# Mutating a minibinder against a cupin

The target is a cupin from Actinomycetota, possibly a single domain of the protein.

Target sequence: MTITSAEGTEAIHKAADDLPWAEMGGGNKLRLLQVNEREGLWIIENIFMAGFAVQQHRHTGPVWGYTVSGAWKYKEYDYVNRAGSFLYEPAGSIHTLTCIEDNTQVWFHMYGCNLNLDDSGNITSVSDGAGTLQAYLAMCEAQGLGVPNVIIN

Starting binder sequence: LLEELRDNRKLKRLKNFFIFYFGPNADDPESRKVMRQAIRYFFKKNGRSPEAAREAIREADKLLDELR

In silico complex, binder last:
Amino acid sequence: MTITSAEGTEAIHKAADDLPWAEMGGGNKLRLLQVNEREGLWIIENIFMAGFAVQQHRHTGPVWGYTVSGAWKYKEYDYVNRAGSFLYEPAGSIHTLTCIEDNTQVWFHMYGCNLNLDDSGNITSVSDGAGTLQAYLAMCEAQGLGVPNVIIN
Amino acid sequence: LLEELRDNRKLKRLKNFFIFYFGPNADDPESRKVMRQAIRYFFKKNGRSPEAAREAIREADKLLDELR
Repeated sequence: MTITSAEGTEAIHKAADDLPWAEMGGGNKLRLLQVNEREGLWIIENIFMAGFAVQQHRHTGPVWGYTVSGAWKYKEYDYVNRAGSFLYEPAGSIHTLTCIEDNTQVWFHMYGCNLNLDDSGNITSVSDGAGTLQAYLAMCEAQGLGVPNVIIN
Repeated sequence: LLEELRDNRKLKRLKNFFIFYFGPNADDPESRKVMRQAIRYFFKKNGRSPEAAREAIREADKLLDELR
């Protein structure tokens, strides 16, 4: 694990090899680019396969999404995210991600937490950058990918 | 005691991650394998017994089963 201070004024660069893709099963992948627990910042990239979905959740902070390739959508909205799409989600938004095309690559810039919801709208768990960091570290180690060079500040 | 409390919080956050991503796909054996291996390595890295890892895996599997 590499600890990189964000308190200086110098740009921080990570090469492709510094941030490996951890397998999630079925061809789905994740990597974590940056976490700042104090400010609630987390930046992730996903590769999704068609049919992949995540639990419905409310974001406590804003989210920005950029689609590199493929196609995916939220069940709650009519639009489809494709290569070049820019997505802004205000704090408090609720959505359920579903993937349409194989090898859809997206990165998400997030603040705060995901409040995961059951069918009645009750909060059942909380997902955040710290938890994603623990999962990414554990998956990389289990998969022989080494310690990823995540920006942690 | 403080180390155990910190480890329990990290384990809880790890489980929450897998519930979020794998809950809708709880029947996928590949995703279950990823989760179980990650939990095993978490316990190994923290000097915990294989028995503790198996217990944590059973709990995580139960939580995913409840989301089917």

Every structure and outcome here comes from computation, with nothing measured in the laboratory.

## Design 1: lysine 45 to leucine

Does changing lysine 45 to leucine impair binding to the target?

Prediction: No, it improves modelled binding, and this design becomes the incumbent. In the binder's second helix, Lys45 forms a salt bridge with target Glu141. Leucine packs against that glutamate instead, suggesting that nonpolar contact with its side-chain carbons suits this spot better than charge pairing.

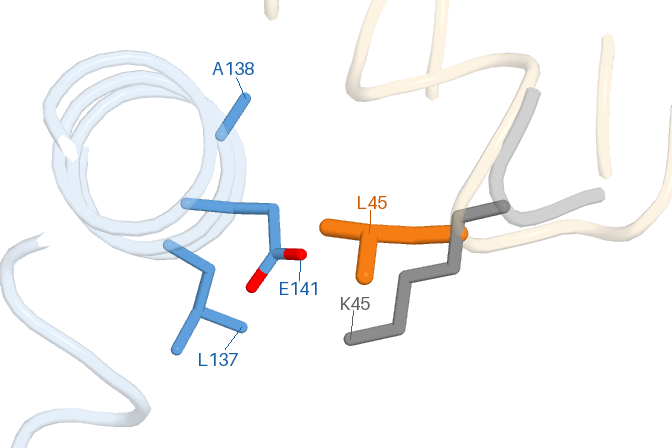
Binder lysine 45 to leucine, with the old side chain gray, the new one orange, and target Leu137, Ala138 and Glu141 blue. In every panel, a dashed line is a polar contact in that particular model; some don't hold up in repeat predictions, and the text doesn't count them.

## Design 2: glutamate 3 to arginine, leucine 14 to methionine, proline 24 to alanine

Is the binder improved by these mutations?

Prediction: It appears so, and all three carry forward. Binder position 3 makes no lasting target contact either way. Met14, in the first helix, keeps leucine's packing against target Gln134 and Ala135. In the loop, Ala24 retains proline's contact with target Ala53 but gives up Val54 and Gln55. Binder Phe18 also gains contact with target Ala135. No single mutation can be credited.

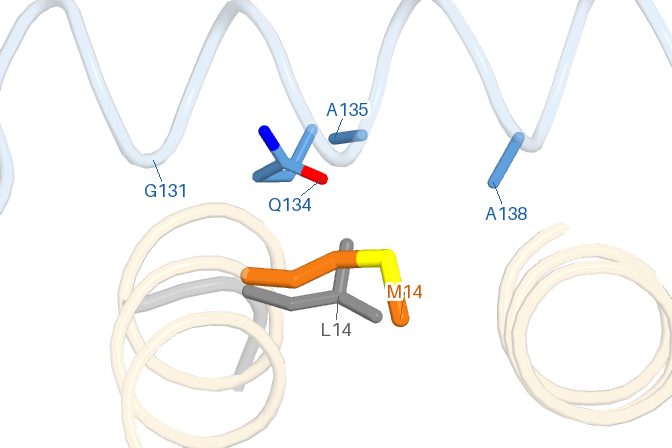
Binder leucine 14 to methionine, beside target Gly131, Gln134, Ala135 and Ala138.

## Design 3: valine 34 to leucine, tyrosine 41 to isoleucine, leucine 45 to tyrosine

Which better describes this variant: a stronger binder than the incumbent, or a weaker one?

Prediction: A much weaker one in the model, so the incumbent stays. Along the binder's second helix, Leu34 trades valine's contact with target Met139 for Gln143, Ile41 adds target Ala138, and Tyr45 loses hold of target Glu141. Lost nonpolar packing may be responsible, though the effects cannot be separated.

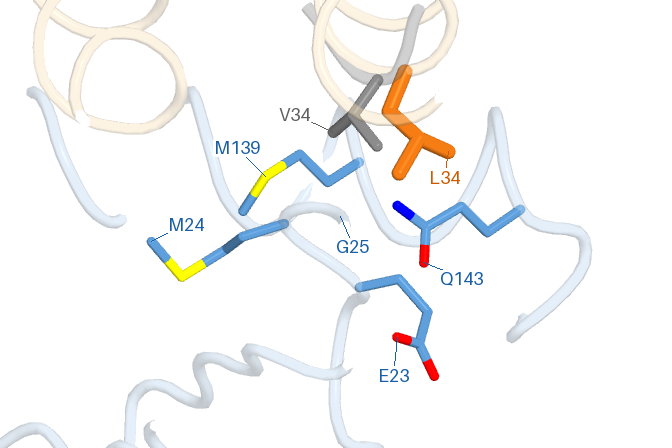
Binder valine 34 to leucine, among target Glu23, Met24, Met139 and Gln143.

## Design 4: methionine 14 to glutamate

What is the expected affinity change for methionine 14 to glutamate?

Prediction: A large decrease, and the mutation is dropped. Binder Met14 rests against target Gln134 and Ala135; with glutamate, the binder cannot be reliably placed on the target. Pressing a negative charge against this uncharged patch probably strips water from it without adequate compensation.

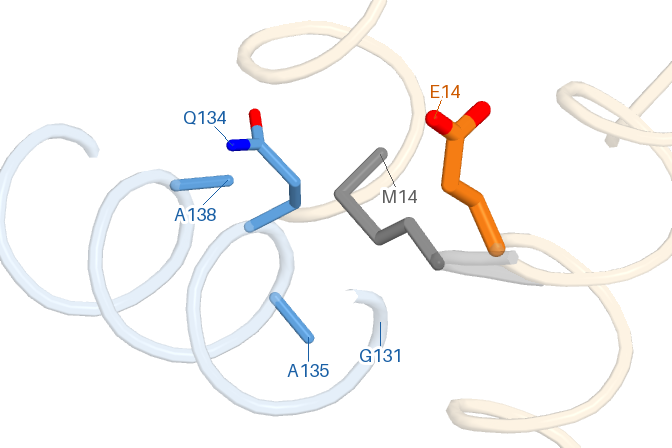
Binder methionine 14 to glutamate, near target Gly131, Gln134, Ala135 and Ala138.

## Design 5: glutamine 37 to alanine

Would glutamine 37 to alanine hurt how the binder sticks to the target?

Prediction: No, likely no real effect, and the incumbent stands. Both residues only graze target Ala142 from the binder's second helix, so the amide seems dispensable.

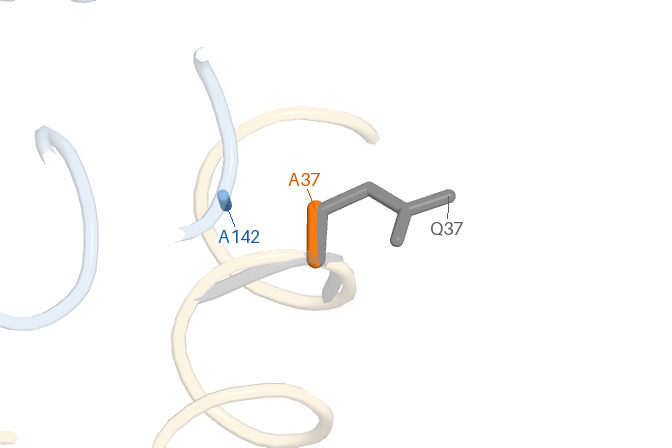
Binder glutamine 37 to alanine, beside target Ala142.

## Design 6: phenylalanine 17 to asparagine, tyrosine 21 to histidine, phenylalanine 22 to valine

Do these first-helix mutations impair binding?

Prediction: Yes, computed binding is severely impaired, and none is kept. Binder Phe17 nestles among target Met24, Leu30, Thr132, Ala135 and Met139. Asn17 abandons the hydrophobic members of that group and hydrogen bonds to target Thr132 and the backbone of Asp128. Binder His21 loses tyrosine's packing against target Phe52, while Val22 merely brushes target Met24, which phenylalanine pressed against. The new hydrogen bonds apparently cannot replace the combined aromatic packing.

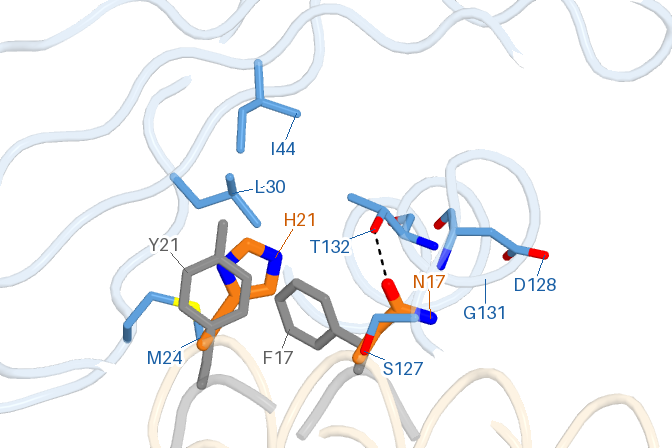
Binder phenylalanine 17 to asparagine and tyrosine 21 to histidine, with target Met24, Leu30, Asp128 and Thr132.

## Design 7: phenylalanine 17 to methionine, alanine 38 to serine

Is the binder improved by this pair?

Prediction: It appears not; modelled binding worsens sharply, and both are discarded. Binder Met17 still touches target Met24, Thr132 and Ala135 but misses Leu30 and Met139. Ser38, in the second helix, meets target Ala138 as alanine does. A flexible chain may fill the ring's space poorly, or the serine hydroxyl may be costly against a nonpolar neighbor.

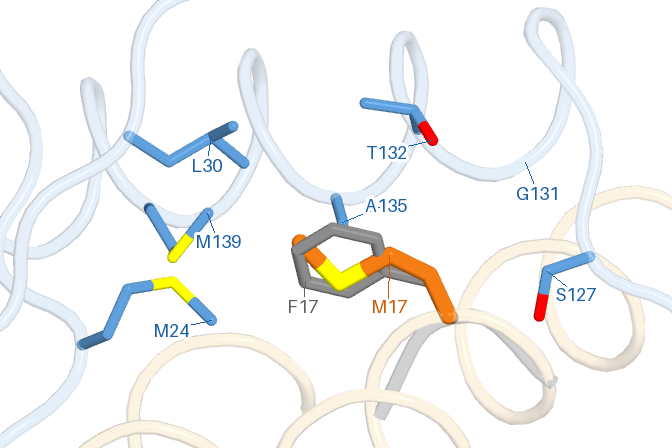
Binder phenylalanine 17 to methionine, among target Met24, Leu30, Thr132, Ala135 and Met139.

## Design 8: phenylalanine 20 to glycine, leucine 45 to methionine

Is this variant a stronger binder than the incumbent, or a weaker one?

Prediction: A stronger one as modelled, and it becomes the incumbent. Phe20, in the binder's first helix, lies against target Val54, His57, Asn114 and Ser127, whereas glycine hardly engages the surface. Met45 preserves the contact with target Glu141.

Binder Asn16 gains a backbone hydrogen bond to target Ser127, and binder Ala24 and Asn25 reach target Val54 and Phe52, respectively. Meanwhile, binder Phe17 loses target Met139, and binder Tyr21 loses target Leu30. Removing the ring may let the helix and loop settle differently, though methionine could also contribute.

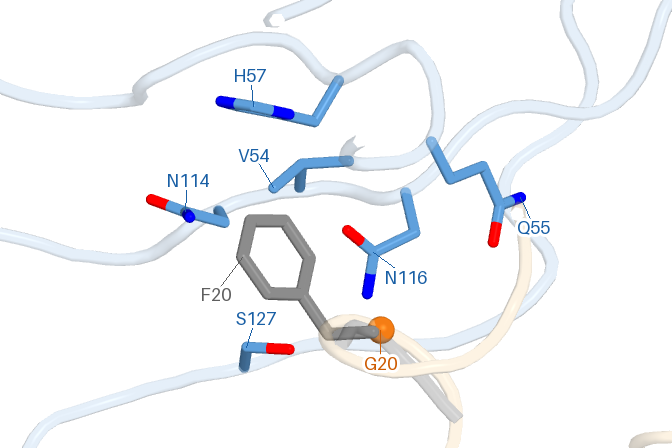
Binder phenylalanine 20 to glycine, near target Val54, His57, Asn114 and Ser127.

## Design 9: lysine 15 to isoleucine, tyrosine 41 to alanine, methionine 45 to leucine

What affinity change is expected for this variant?

Prediction: None to speak of, so the incumbent remains. Binder position 15 has no stable target partner with either residue. Ala41 keeps tyrosine's contacts with target Glu141 and Ala142 and adds Ala138, while Leu45 still meets target Glu141. Binder Lys44 gains a salt bridge to that glutamate, perhaps offsetting the lost hydrogen bond from binder Asn16 to target Val126.

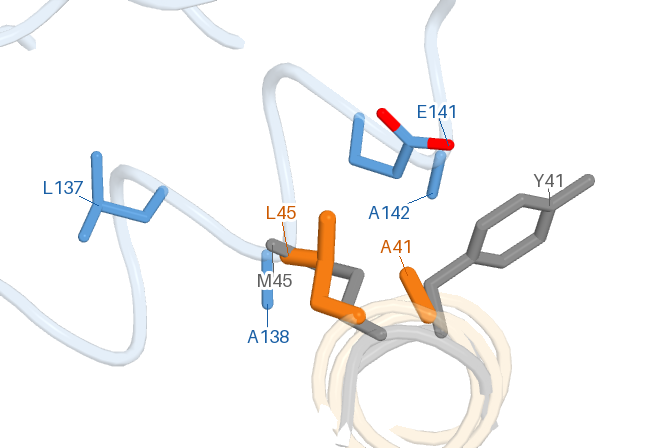
Binder tyrosine 41 to alanine and methionine 45 to leucine, facing target Leu137, Ala138, Glu141 and Ala142.

## Design 10: glycine 20 to serine, glutamate 30 to threonine, valine 34 to alanine

Would these mutations hurt how the binder sticks?

Prediction: Yes, they are predicted to hurt badly, and none carries forward. Binder Ser20 gains a hydrogen bond to target Ser127, and Thr30 replaces packing against target Gly25 with a hydrogen bond to the Gly26 backbone. However, Ala34 loses valine's packing against target Met24 and Met139. The links from binder Asn16 to target Ser127, binder Tyr21 to target Asn46, and binder Ala24 to target Val54 also disappear. Crowding at position 20 or a gap at 34 could explain the decline.

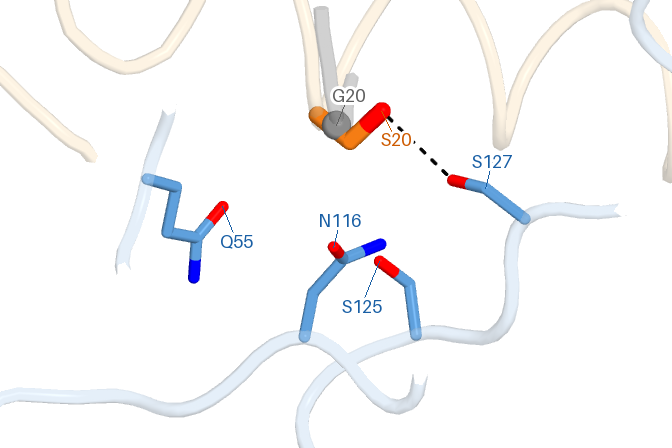
Binder glycine 20 to serine, beside target Gln55, Asn116, Ser125 and Ser127.

## Design 11: glutamine 37 to alanine

Does glutamine 37 to alanine impair binding when made on the present incumbent?

Prediction: No; computed binding is left intact. Either side chain again just skims target Ala142, consistent with a peripheral position. The incumbent keeps Gln37.

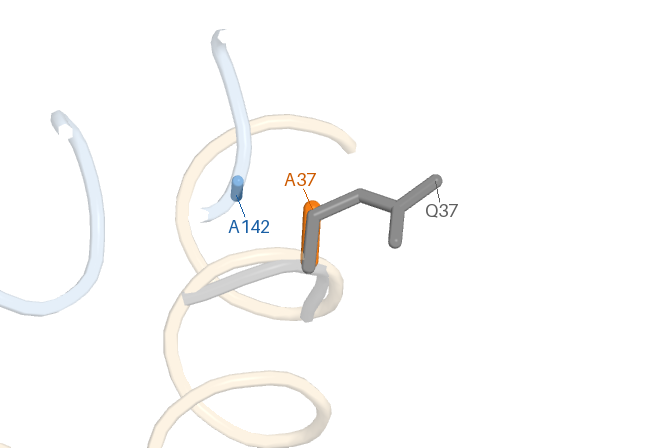
Binder glutamine 37 to alanine, next to target Ala142.

## Design 12: isoleucine 19 to leucine, aspartate 27 to glycine

Is the binder improved by these two mutations?

Prediction: It appears not; modelled binding is about the same, and neither is kept. Leu19, in the binder's first helix, packs against target Ser125, which isoleucine only brushes. Loop position 27 makes no persistent target contact in either form. Binder Asn16 and Leu67 also pick up target Ser125 and Thr124, respectively, but the added contacts bring no evident benefit.

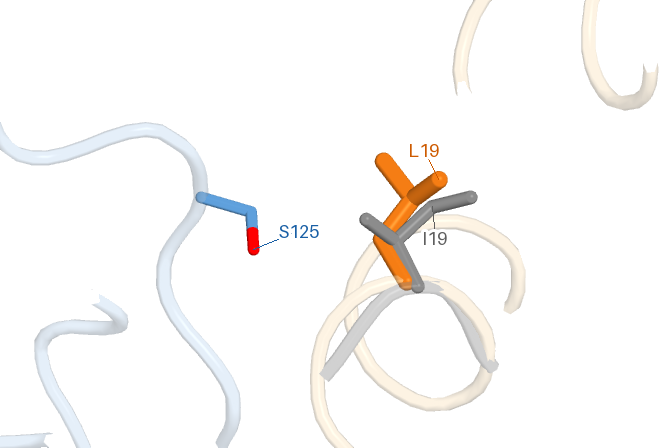
Binder isoleucine 19 to leucine, beside target Ser125.

## Design 13: lysine 10 to glutamine

Which better describes the lysine 10 to glutamine variant: stronger than the incumbent, or weaker?

Prediction: Neither; it is expected to bind equivalently, and Lys10 stays. Both residues lean on target Gln134 from the binder's first helix, so the positive charge seems unnecessary.

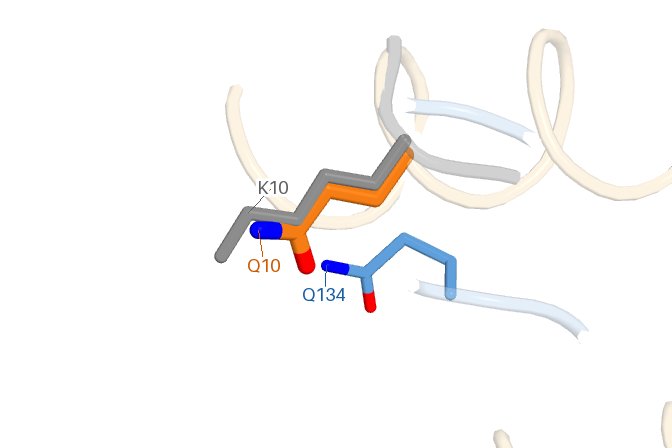
Binder lysine 10 to glutamine, beside target Gln134.

## Design 14: isoleucine 19 to glycine, glycine 23 to asparagine

What is the expected affinity change for this pair?

Prediction: A steep decrease, so the incumbent holds. Binder position 19 remains only loosely in touch with target Gln55 and Ser125, while Asn23 packs against target Gln55, which glycine scarcely reaches. These contacts do not explain the loss. Glycine at 19 might destabilize the first helix, or the helix's end might need glycine's backbone freedom at 23.

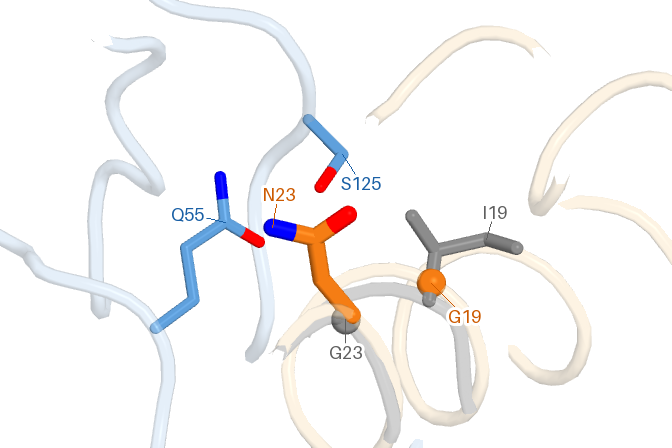
Binder isoleucine 19 to glycine and glycine 23 to asparagine, near target Gln55 and Ser125.

## Design 15: lysine 10 to glutamine, lysine 15 to isoleucine, proline 50 to glutamate

Would this combination hurt the binder's grip on the target?

Prediction: No, likely no real effect, and the incumbent is retained. Binder Gln10 maintains the contact with target Gln134. Position 15 and third-helix position 50 have no regular target contact before or after, which may explain their tolerance. Binder Ala38 loses contact with target Ala138 at no apparent cost.

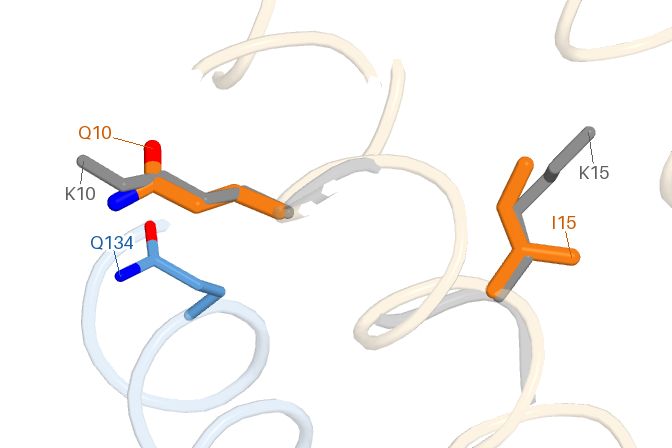
Binder lysine 10 to glutamine and lysine 15 to isoleucine, with target Gln134.

## Design 16: arginine 13 to glutamine, alanine 38 to arginine

Do these mutations impair binding?

Prediction: Yes, modelled binding is greatly impaired, and both are rejected. No dependable bound arrangement emerges. In the incumbent's first helix, Arg13 forms salt bridges with target Glu37 and Asp128, which neutral glutamine cannot reproduce. Binder Ala38 sits against target Ala138, where arginine may be too bulky. Either mutation, or both, could be responsible.

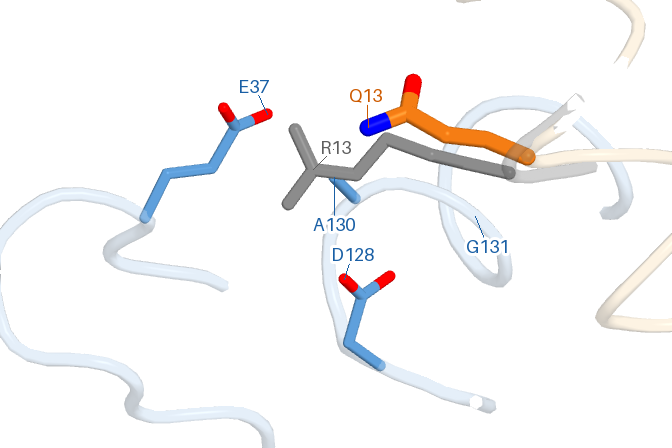
Binder arginine 13 to glutamine, near target Glu37, Asp128, Ala130 and Gly131.

## What this target wants from a binder

Design 8 is the best overall and is predicted to bind far better than the start. It carries glutamate 3 to arginine, leucine 14 to methionine, phenylalanine 20 to glycine, proline 24 to alanine and lysine 45 to methionine.

Final binder sequence: LLRELRDNRKLKRMKNFFIGYFGANADDPESRKVMRQAIRYFFKMNGRSPEAAREAIREADKLLDELR

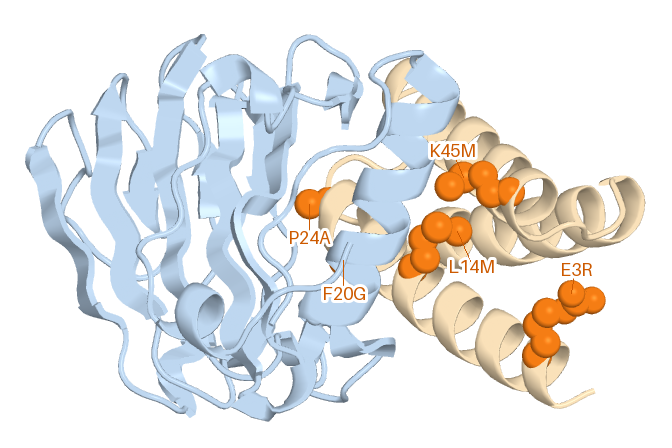
The final complex, with the target pale blue, the binder pale orange and side chains that differ from the start as orange spheres.

The predictions favor a hydrophobic center, with binder aromatics Phe17, Tyr21 and Phe22, plus Val34, gathered around target Met24, and binder Met14 and Phe18 covering target Ala135. Polar anchors surround it: binder Arg13 pairs with target Glu37 and Asp128, while binder Asn16 and Asn25 hydrogen bond to the target backbone. The best design has glycine at binder positions 20 and 23 and alanine at 24 and 38. Leucine or methionine suits position 45, even opposite a glutamate. Binder positions 10, 15, 27, 37, 41 and 50 appear to tolerate some change.

The predictions argue most directly against glutamate at binder position 14. With less certainty, because the mutations come in groups, they also disfavor replacing the central aromatics or Val34, neutralizing Arg13, putting glycine at 19 or tyrosine at 45, and enlarging the small residues at 20, 23 and 38. Overall, they favor preserving snug nonpolar packing over trading it for extra hydrogen bonds.